Fitting a minibinder to a DUF1905 domain-containing protein

A tyrosine on a strand of this DUF1905 domain-containing protein sits in the middle of the binding site, facing the central helix of a 67-residue, three-helix binder. The binder's first helix lies against a nearby loop, and its third meets a pair of target helices. All structures and binding effects here are computed, not measured.

The target sequence: MEFVVKVHKLGINPCVDVPERIVNALLRDAKKQSGPVQVKGTLDGAAFETSVVKYSGGWRLYLNTQMRKDAGVDVGDTVHFTLQYDPVPRVRVPPMPETLRVALAKNKYAKERWHLQPRSRRKEILAYLNSLKTKESLERNVCKIIKMLVK

The starting binder: MERFGRSSESQERFRDLQRRAREMKRTGSASSEEIDHLKAQLFQLRDDDDVDEEDIFKAFMMLLKLQ

The two are predicted to dock like this:
Amino acid sequence: MEFVVKVHKLGINPCVDVPERIVNALLRDAKKQSGPVQVKGTLDGAAFETSVVKYSGGWRLYLNTQMRKDAGVDVGDTVHFTLQYDPVPRVRVPPMPETLRVALAKNKYAKERWHLQPRSRRKEILAYLNSLKTKESLERNVCKIIKMLVK
Amino acid sequence: MERFGRSSESQERFRDLQRRAREMKRTGSASSEEIDHLKAQLFQLRDDDDVDEEDIFKAFMMLLKLQ
Repeated sequence: MEFVVKVHKLGINPCVDVPERIVNALLRDAKKQSGPVQVKGTLDGAAFETSVVKYSGGWRLYLNTQMRKDAGVDVGDTVHFTLQYDPVPRVRVPPMPETLRVALAKNKYAKERWHLQPRSRRKEILAYLNSLKTKESLERNVCKIIKMLVK
Repeated sequence: MERFGRSSESQERFRDLQRRAREMKRTGSASSEEIDHLKAQLFQLRDDDDVDEEDIFKAFMMLLKLQ
């Protein structure tokens, strides 16, 4: 799906408004009535992955500093998007990274506290970990999770 | 002279996100729309190099606790 739109700011946050026809197709593909939709596409030819969210009466796609640099665009520009729903690949629950599994196995109290977390919270933490780009970042974040679990 | 590089914009946006999350925590009143909105921004700010990873993690956990 393609559209042309002007980059504006919502408060201090650069974004674009996603046309309702595109949003309706994204929600249909995601099998959702509302809420965030994971998307992938191109911004003036530069690839990105993000979410489209409803906020303040519109459907927003935010453009962080990296996206604007990669595409060579800024607030006030008229830009060209390609956009499609980005489905969760194969699993309904993100897999537990081995680093976290090993760390929980070494700390019985942390493991008990992990299983006391609501299932939805565990899924979001796993998704957060699975989106990290380097092994070093994963290790640091697993350490933070263990510390949070044991206080 | 700029503090800590060129993209103070990302740091300013992150501080705004923190302020909004703290306000929602303080008032005990947060819609799922507002929480989803802030989580989407947080994931994008995590991709910017200018925002401290520990601060990003703390904000993420705060948003999860608001749900």

That tyrosine is the target's Tyr62. Mutations are always in the binder, and the residues they contact belong to the target. Each variant is compared with the template, the best design so far.

We begin with Gln41Ile, in the central helix against Tyr62, and Phe60Leu, in the third helix against Glu124, Ile125 and Tyr128. What is the predicted effect on binding? Improvement. Ile41 keeps the Tyr62 contact, while Leu60 touches only Tyr128. A greasy side chain may suit the tyrosine ring better than an amide does, though the credit is shared. Both mutations enter the template.

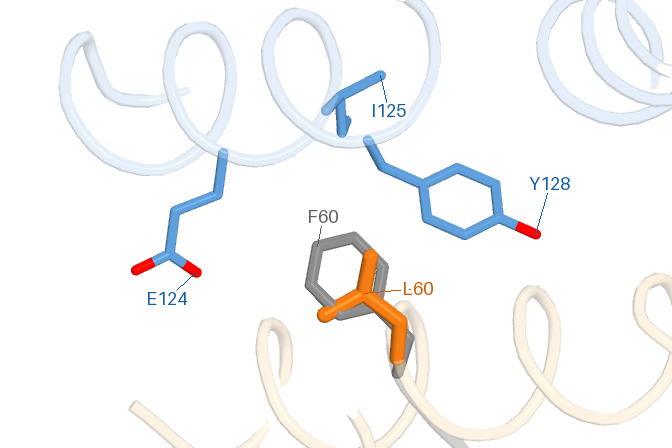
Phe60Leu beside the target's Glu124, Ile125 and Tyr128, with old side chains gray, new ones orange and target residues blue. The close-ups each come from a single predicted structure, whose polar contacts are dashed; the text goes by what most predictions agree on, which may be fewer bonds.

Next come Gln44Tyr and Met61Lys. The glutamine hydrogen-bonds to Thr50 and the backbone of Tyr62 and Asn64, and the methionine rests on Ile125 and Met148. Is weaker binding predicted? Yes, it is expected to be far weaker, with no reliable pose. The ring may be too bulky, or the charge ill-suited to a hydrophobic patch.

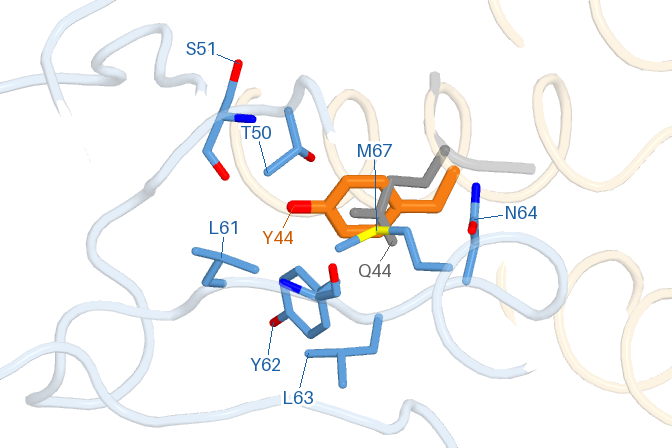
Gln44Tyr, overlaid on the template's pose, near the target's Thr50, Tyr62 and Asn64.

Asp36Asn and Ile41Phe change central-helix residues lying on Pro36 and Tyr62, respectively. Is this a predicted improvement? No, a long step backward. The binder finds no convincing placement, so contacts cannot tell us whether the lost charge or the larger ring matters more.

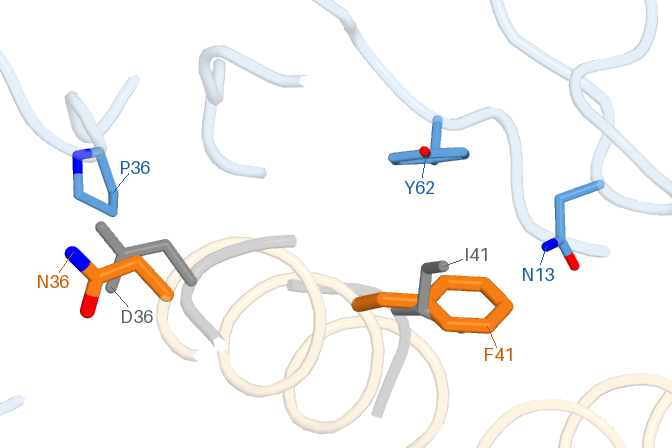
Ile41Phe and Asp36Asn with the target's Asn13, Pro36 and Tyr62.

Asp16Met alters a contact with Ile12, and Asp48Asn alters one with Asn64 and the backbone of Thr65 and Gln66. Does the variant lose affinity? Yes, by prediction. Met16 still reaches Ile12, but Asn48 lets go of Thr65. A carboxylate probably suits the backbone amides at the start of this target helix better.

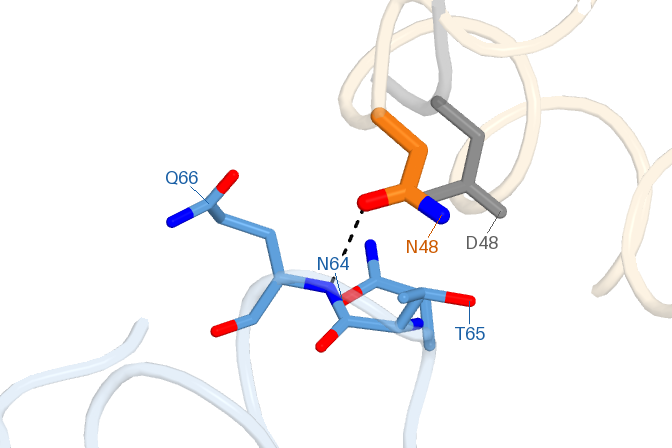
Asp48Asn beside the target's Asn64, Thr65 and Gln66.

Arg13Gln replaces a first-helix arginine that touches Ile12, Asn13 and Pro14, close to the like-charged Arg68. With it comes Met61Ala, at the Ile125 and Met148 patch. How does the pair stack up? Behind the template, as modelled. The pose shifts, Gln13 holds only Ile12, and Ala61 makes no lasting contact, probably being too short.

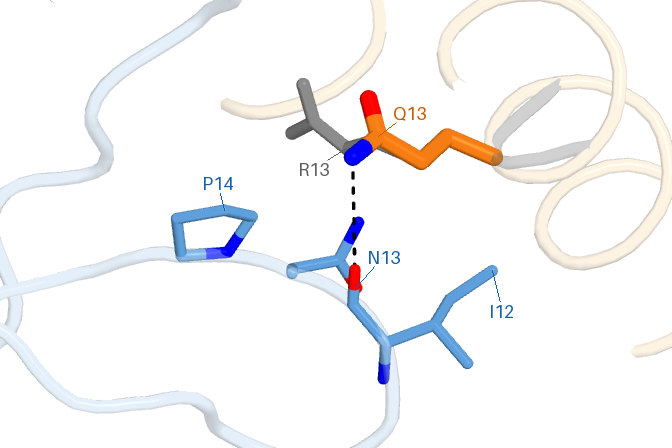
Arg13Gln with the target's Ile12, Asn13 and Pro14, the old binder overlaid on the new pose.

Suppose Arg13Gln is paired instead with Glu53Gln, changing a third-helix acid that bonds to Tyr128 and Ser137 and forms a salt bridge with Arg140. What happens to predicted binding? It would probably weaken. Gln13 again keeps just Ile12, and Gln53 disengages, suggesting that charge helps anchor it.

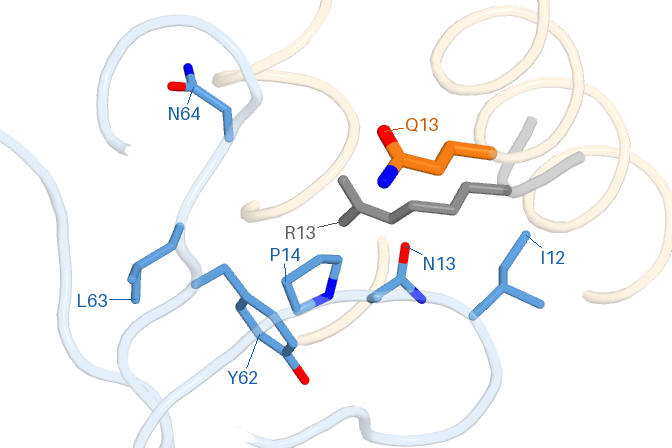
Arg13Gln among the target's Ile12, Asn13, Pro14 and Tyr62.

His37Phe replaces a central-helix ring that leans on Tyr55 and hydrogen-bonds to Tyr62, while Asp47Gly removes a side chain grazing Asn64 and Gln66. What is the computed change? Negligible. Phe37 packs against both tyrosines, perhaps offsetting the missing hydrogen bond, and Gly47 loses touch. The template stays.

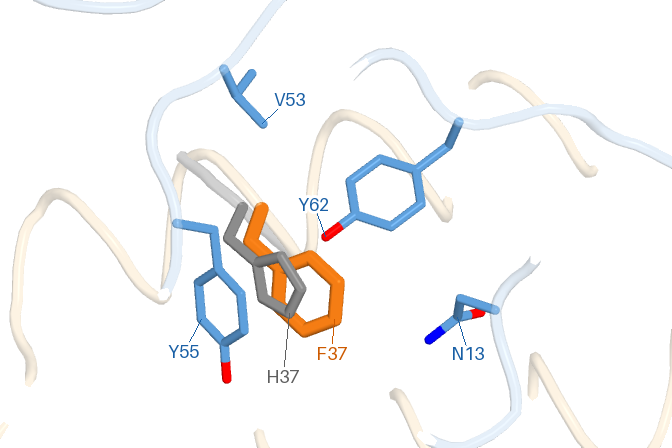
His37Phe with the target's Val53, Tyr55 and Tyr62.

In the third helix, Glu54Phe gives up salt bridges to Arg140 and Lys144, and Phe57Leu shrinks a residue touching Tyr128, Lys144 and Ile145. Would we anticipate poorer binding? No, better binding is expected. Phe54 lies along Arg140, Asn141 and Lys144, and Leu57 adds Asn141 to the old contacts. The long stems of arginine and lysine plausibly make good packing surfaces. Both mutations are kept.

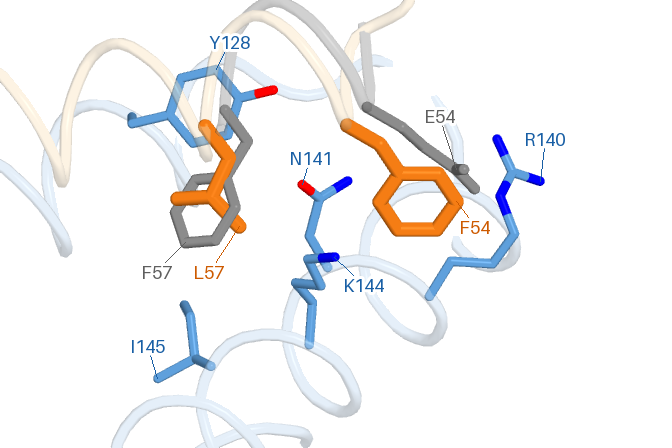
Phe57Leu and Glu54Phe against the target's Tyr128, Arg140, Asn141, Lys144 and Ile145.

Lys39Asn changes the central-helix partner in a salt bridge with Glu124, and Ala40Ile enlarges a contact with Val53. Does this improve on the template? No, it is a predicted step backward. Asn39 only brushes Glu124 and Ile40 finds no new partner, so the added bulk seems not to repay the lost bridge.

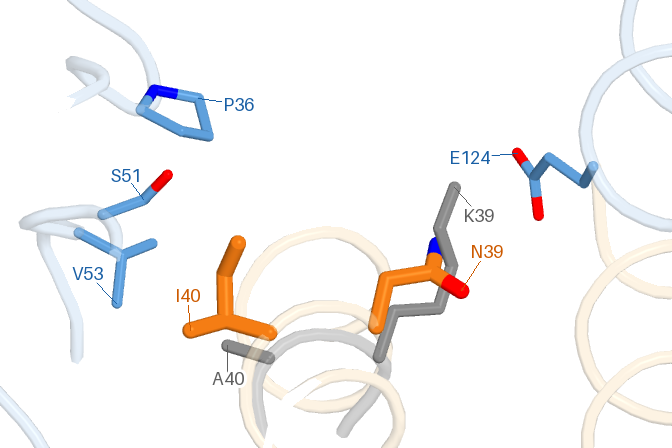
Ala40Ile and Lys39Asn near the target's Pro36, Val53 and Glu124.

Arg20Asn changes a hydrogen-bond partner of Tyr55, Lys39Gly removes the Glu124 partner, and Leu64Tyr sits against Arg121 and Glu124. Is affinity lost? Yes, the model says so. Tyr64 retains its neighbours, but Asn20 and Gly39 fall out of contact, presumably for lack of reach.

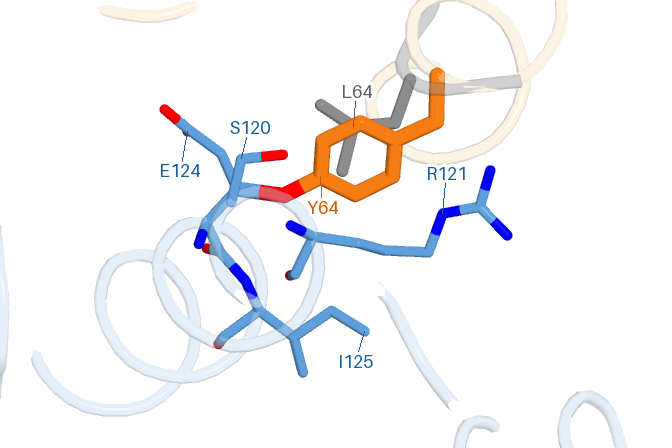
Leu64Tyr beside the target's Arg121, Glu124 and Ile125.

Glu9Met removes a loop's salt bridge to Arg68, Arg20Tyr revisits the Tyr55 bond, and Phe54Met faces Arg140, Asn141 and Lys144. Where does this variant stand? Roughly level in predicted binding. Met9 only skims the target, but Tyr20 and Met54 preserve their predecessors' contacts, suggesting some latitude at both positions. The template is unchanged.

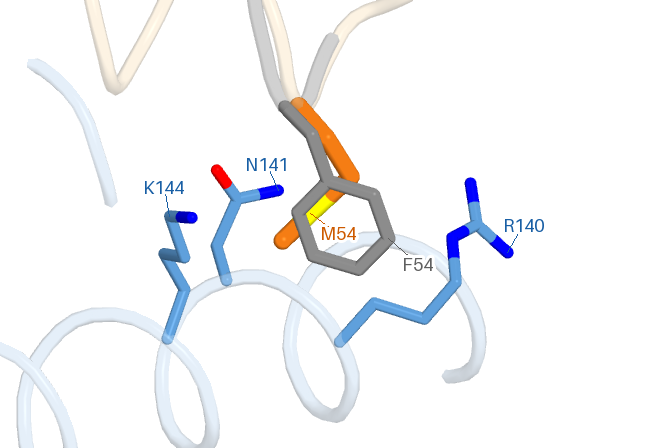
Phe54Met against the target's Arg140, Asn141 and Lys144.

Now take Arg13Glu at the Ile12 loop, His37Phe at Tyr55 and Tyr62, and Gln44Gly at Thr50, Tyr62 and Asn64. What would they do to computed binding? It would likely improve. Glu13 hydrogen-bonds to Asn13 and Tyr62 and ends the like-charge encounter with Arg68. Gly44 keeps a backbone bond to Asn64, and Phe37 nestles among Leu10, Asn13, Cys15, Val53, Tyr55 and Arg60. That ring reached less far in its earlier variant, so its companions may help seat it. All three carry forward.

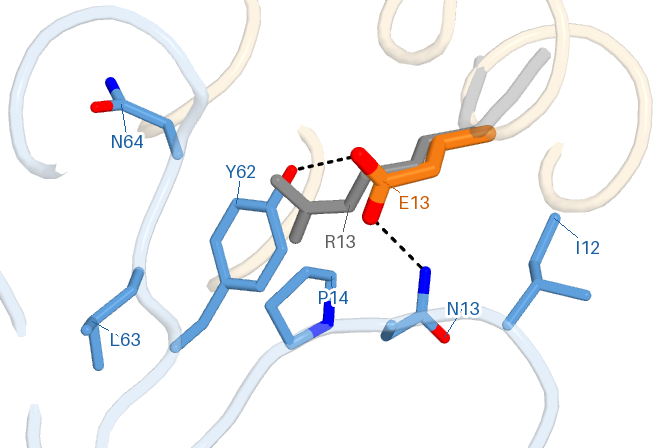
Arg13Glu among the target's Ile12, Asn13, Pro14 and Tyr62.

Glu9Asp shortens the acid paired with Arg68, and Leu57Phe restores the ring facing Tyr128, Asn141, Lys144 and Ile145. What verdict describes the predicted result? Improvement. Asp9 leaves the target, but the binder's Ser7 bonds to Arg68 and its Ser8 to the Ile12 backbone. Phe57 drops Lys144 and gains a backbone bond to Tyr128. The reseated loop may be what helps, though neither mutation is isolated. Both join the template.

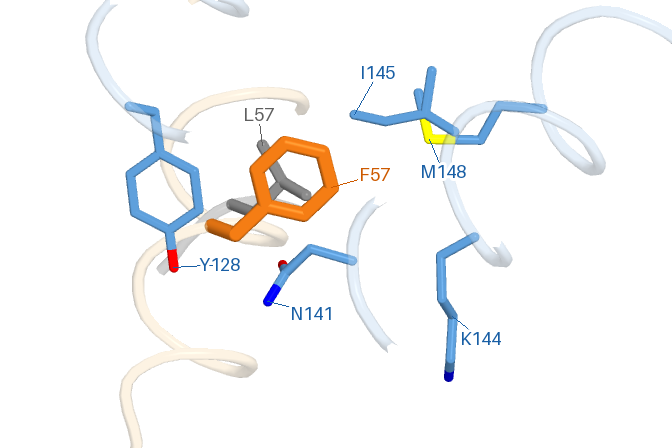
Leu57Phe beside the target's Tyr128, Asn141, Lys144 and Ile145.

Early in the central helix, Glu33Tyr changes a contact with Lys54 and Tyr55, and Asp36Gln one with Pro36 and Val53. Is weaker binding expected? Yes, it is predicted to be much weaker, and no trustworthy pose emerges. Losing two acids near the target's Lys54 could be the cause, but no contacts confirm it.

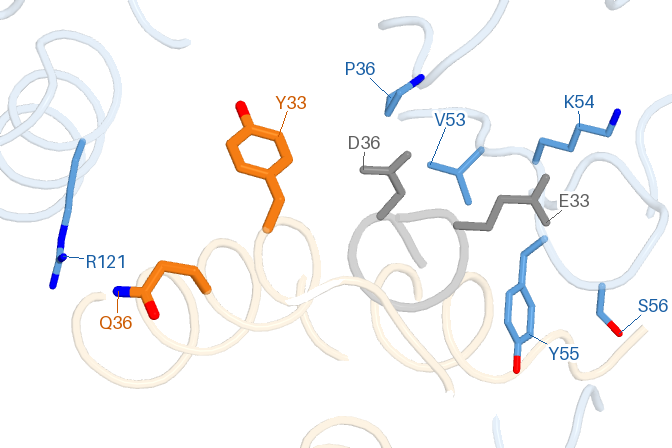
Glu33Tyr and Asp36Gln, overlaid on the template's pose, near the target's Pro36, Val53, Lys54 and Tyr55.

Glu12Lys and Glu13Asp alter first-helix neighbours that both touch Ile12, the latter also bonding to Asn13 and Tyr62. Is the variant predicted to be better? No, it is far worse. Asp13 keeps those bonds but loses Ile12, which Lys12 scarcely reaches, and the binder's Ser7 and Ser8 lose their bonds. A looser hold on the Ile12 loop seems the likely cost.

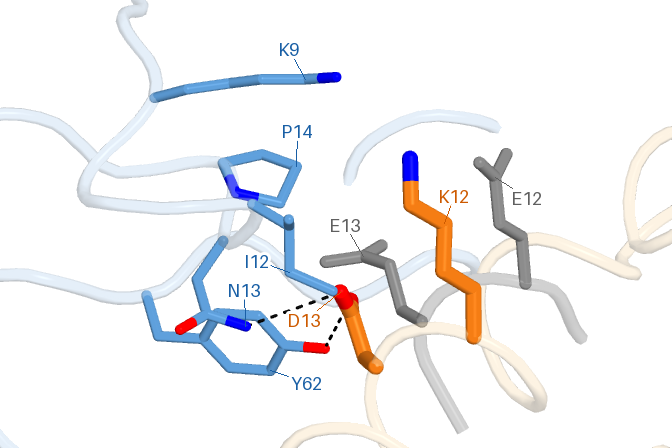
Glu13Asp and Glu12Lys with the target's Ile12, Asn13 and Tyr62.

Asp16Leu sits at Ile12, Phe57Asp at Tyr128, Asn141 and Ile145, and Lys65Arg beside the like-charged Arg121. Does affinity drop? Yes, in the prediction. Leu16 stays on Ile12, but the pose moves, Arg65 loses contact, and Asp57 ends up at Pro95 and Met96. An acid probably cannot fill a spot that accepts leucine or phenylalanine.

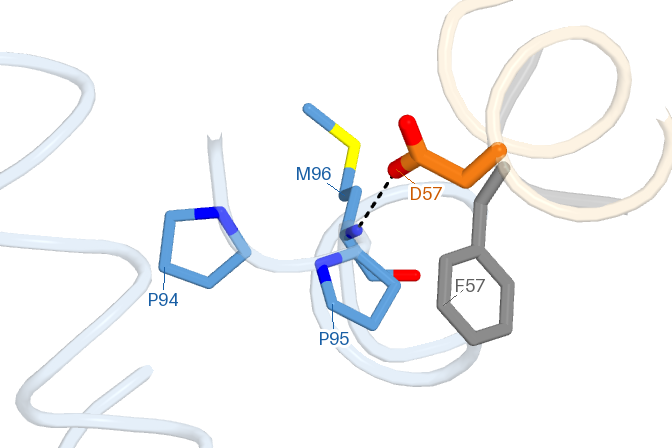
Phe57Asp near the target's Pro95 and Met96, the old binder overlaid on the new pose.

Gly44Ala adds a methyl group where the backbone bonds to Asn64, and Ile56Leu reshapes a third-helix residue just grazing Tyr128. How does this compare with the template? Far behind in modelled binding. Ala44 packs on Tyr62 and Asn64, and Leu56 on Tyr128, yet the binder's Asp48 loses bonds to Asn64 and Thr65 and its Glu53 loses Arg140. The new packing may wedge the surfaces apart.

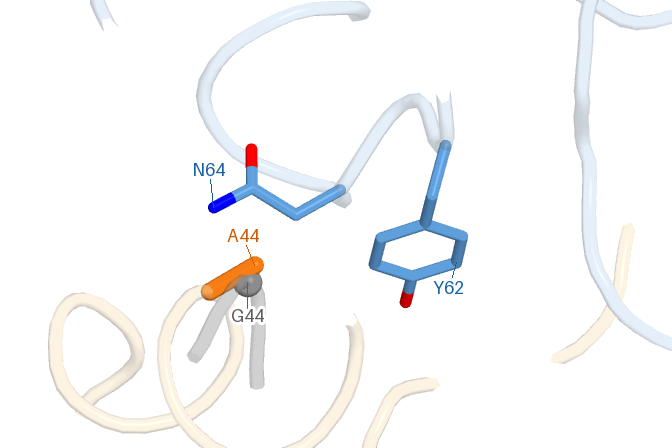
Gly44Ala beside the target's Tyr62 and Asn64.

Suppose we make Gly44Gln at Asn64, Met61Pro at Ile125 and Met148, and Lys65Ala at Arg121. What becomes of predicted binding? It would probably weaken sharply. The pose shifts, with Gln44 against Tyr62 and Asn64, and Pro61 and Ala65 out of contact. Earlier templates accommodated the glutamine, so a helix-disrupting proline is a plausible culprit.

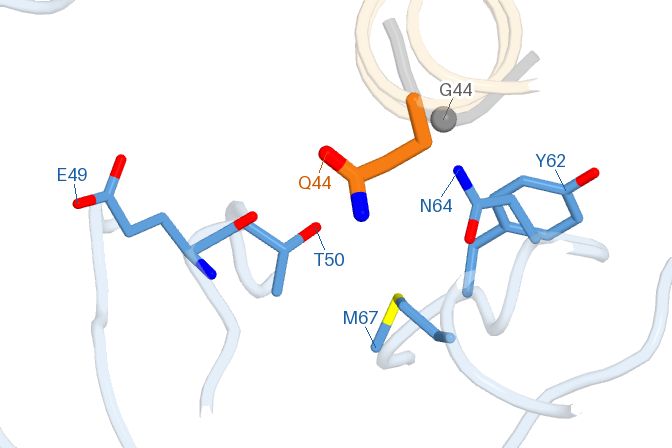
Gly44Gln near the target's Thr50, Tyr62 and Asn64, the old binder overlaid on the new pose.

The best design overall combines Glu9Asp, Arg13Glu, His37Phe, Gln41Ile, Gln44Gly, Glu54Phe and Phe60Leu. It is predicted to bind far better than the start, with a confidently modelled interface.

Its sequence: MERFGRSSDSQEEFRDLQRRAREMKRTGSASSEEIDFLKAILFGLRDDDDVDEFDIFKALMMLLKLQ

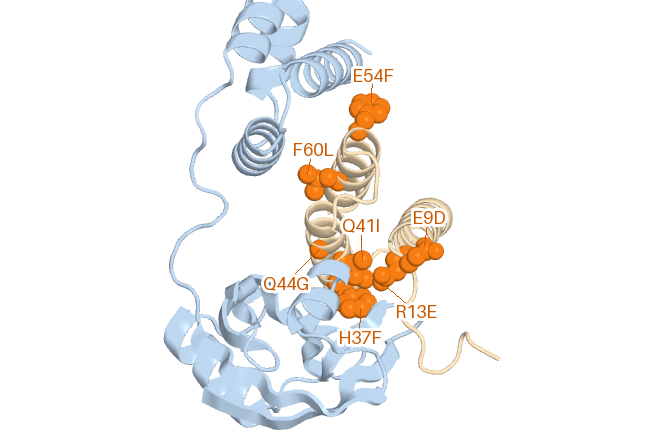
The final complex, with the target pale blue, the binder pale orange and side chains that differ from the start as orange spheres.

So what does this target want? Against its strands, the predictions favor hydrophobic side chains, with the binder's Phe37 near Val53 and Tyr55 and its Ile41 on Tyr62, plus glycine at 44 beside Asn64. Glutamate at binder position 13 links the Ile12 loop to Tyr62. Against the target's helices, they favor phenylalanine or methionine at 54, phenylalanine or leucine at 57, leucine at 60 and methionine at 61. Charged binder residues complete the interface: Lys39 for Glu124, Asp48 for the backbone of Thr65 and Gln66, and Glu53 for Arg140.

Because mutations came in groups, no single one is proven responsible. Still, the predictions argue against neutralizing those charges or Asp36, regrowing a side chain at 44 once glycine is in place, loosening the grip on the target's Ile12, and putting charged, tiny or helix-breaking residues into the hydrophobic face of the third helix.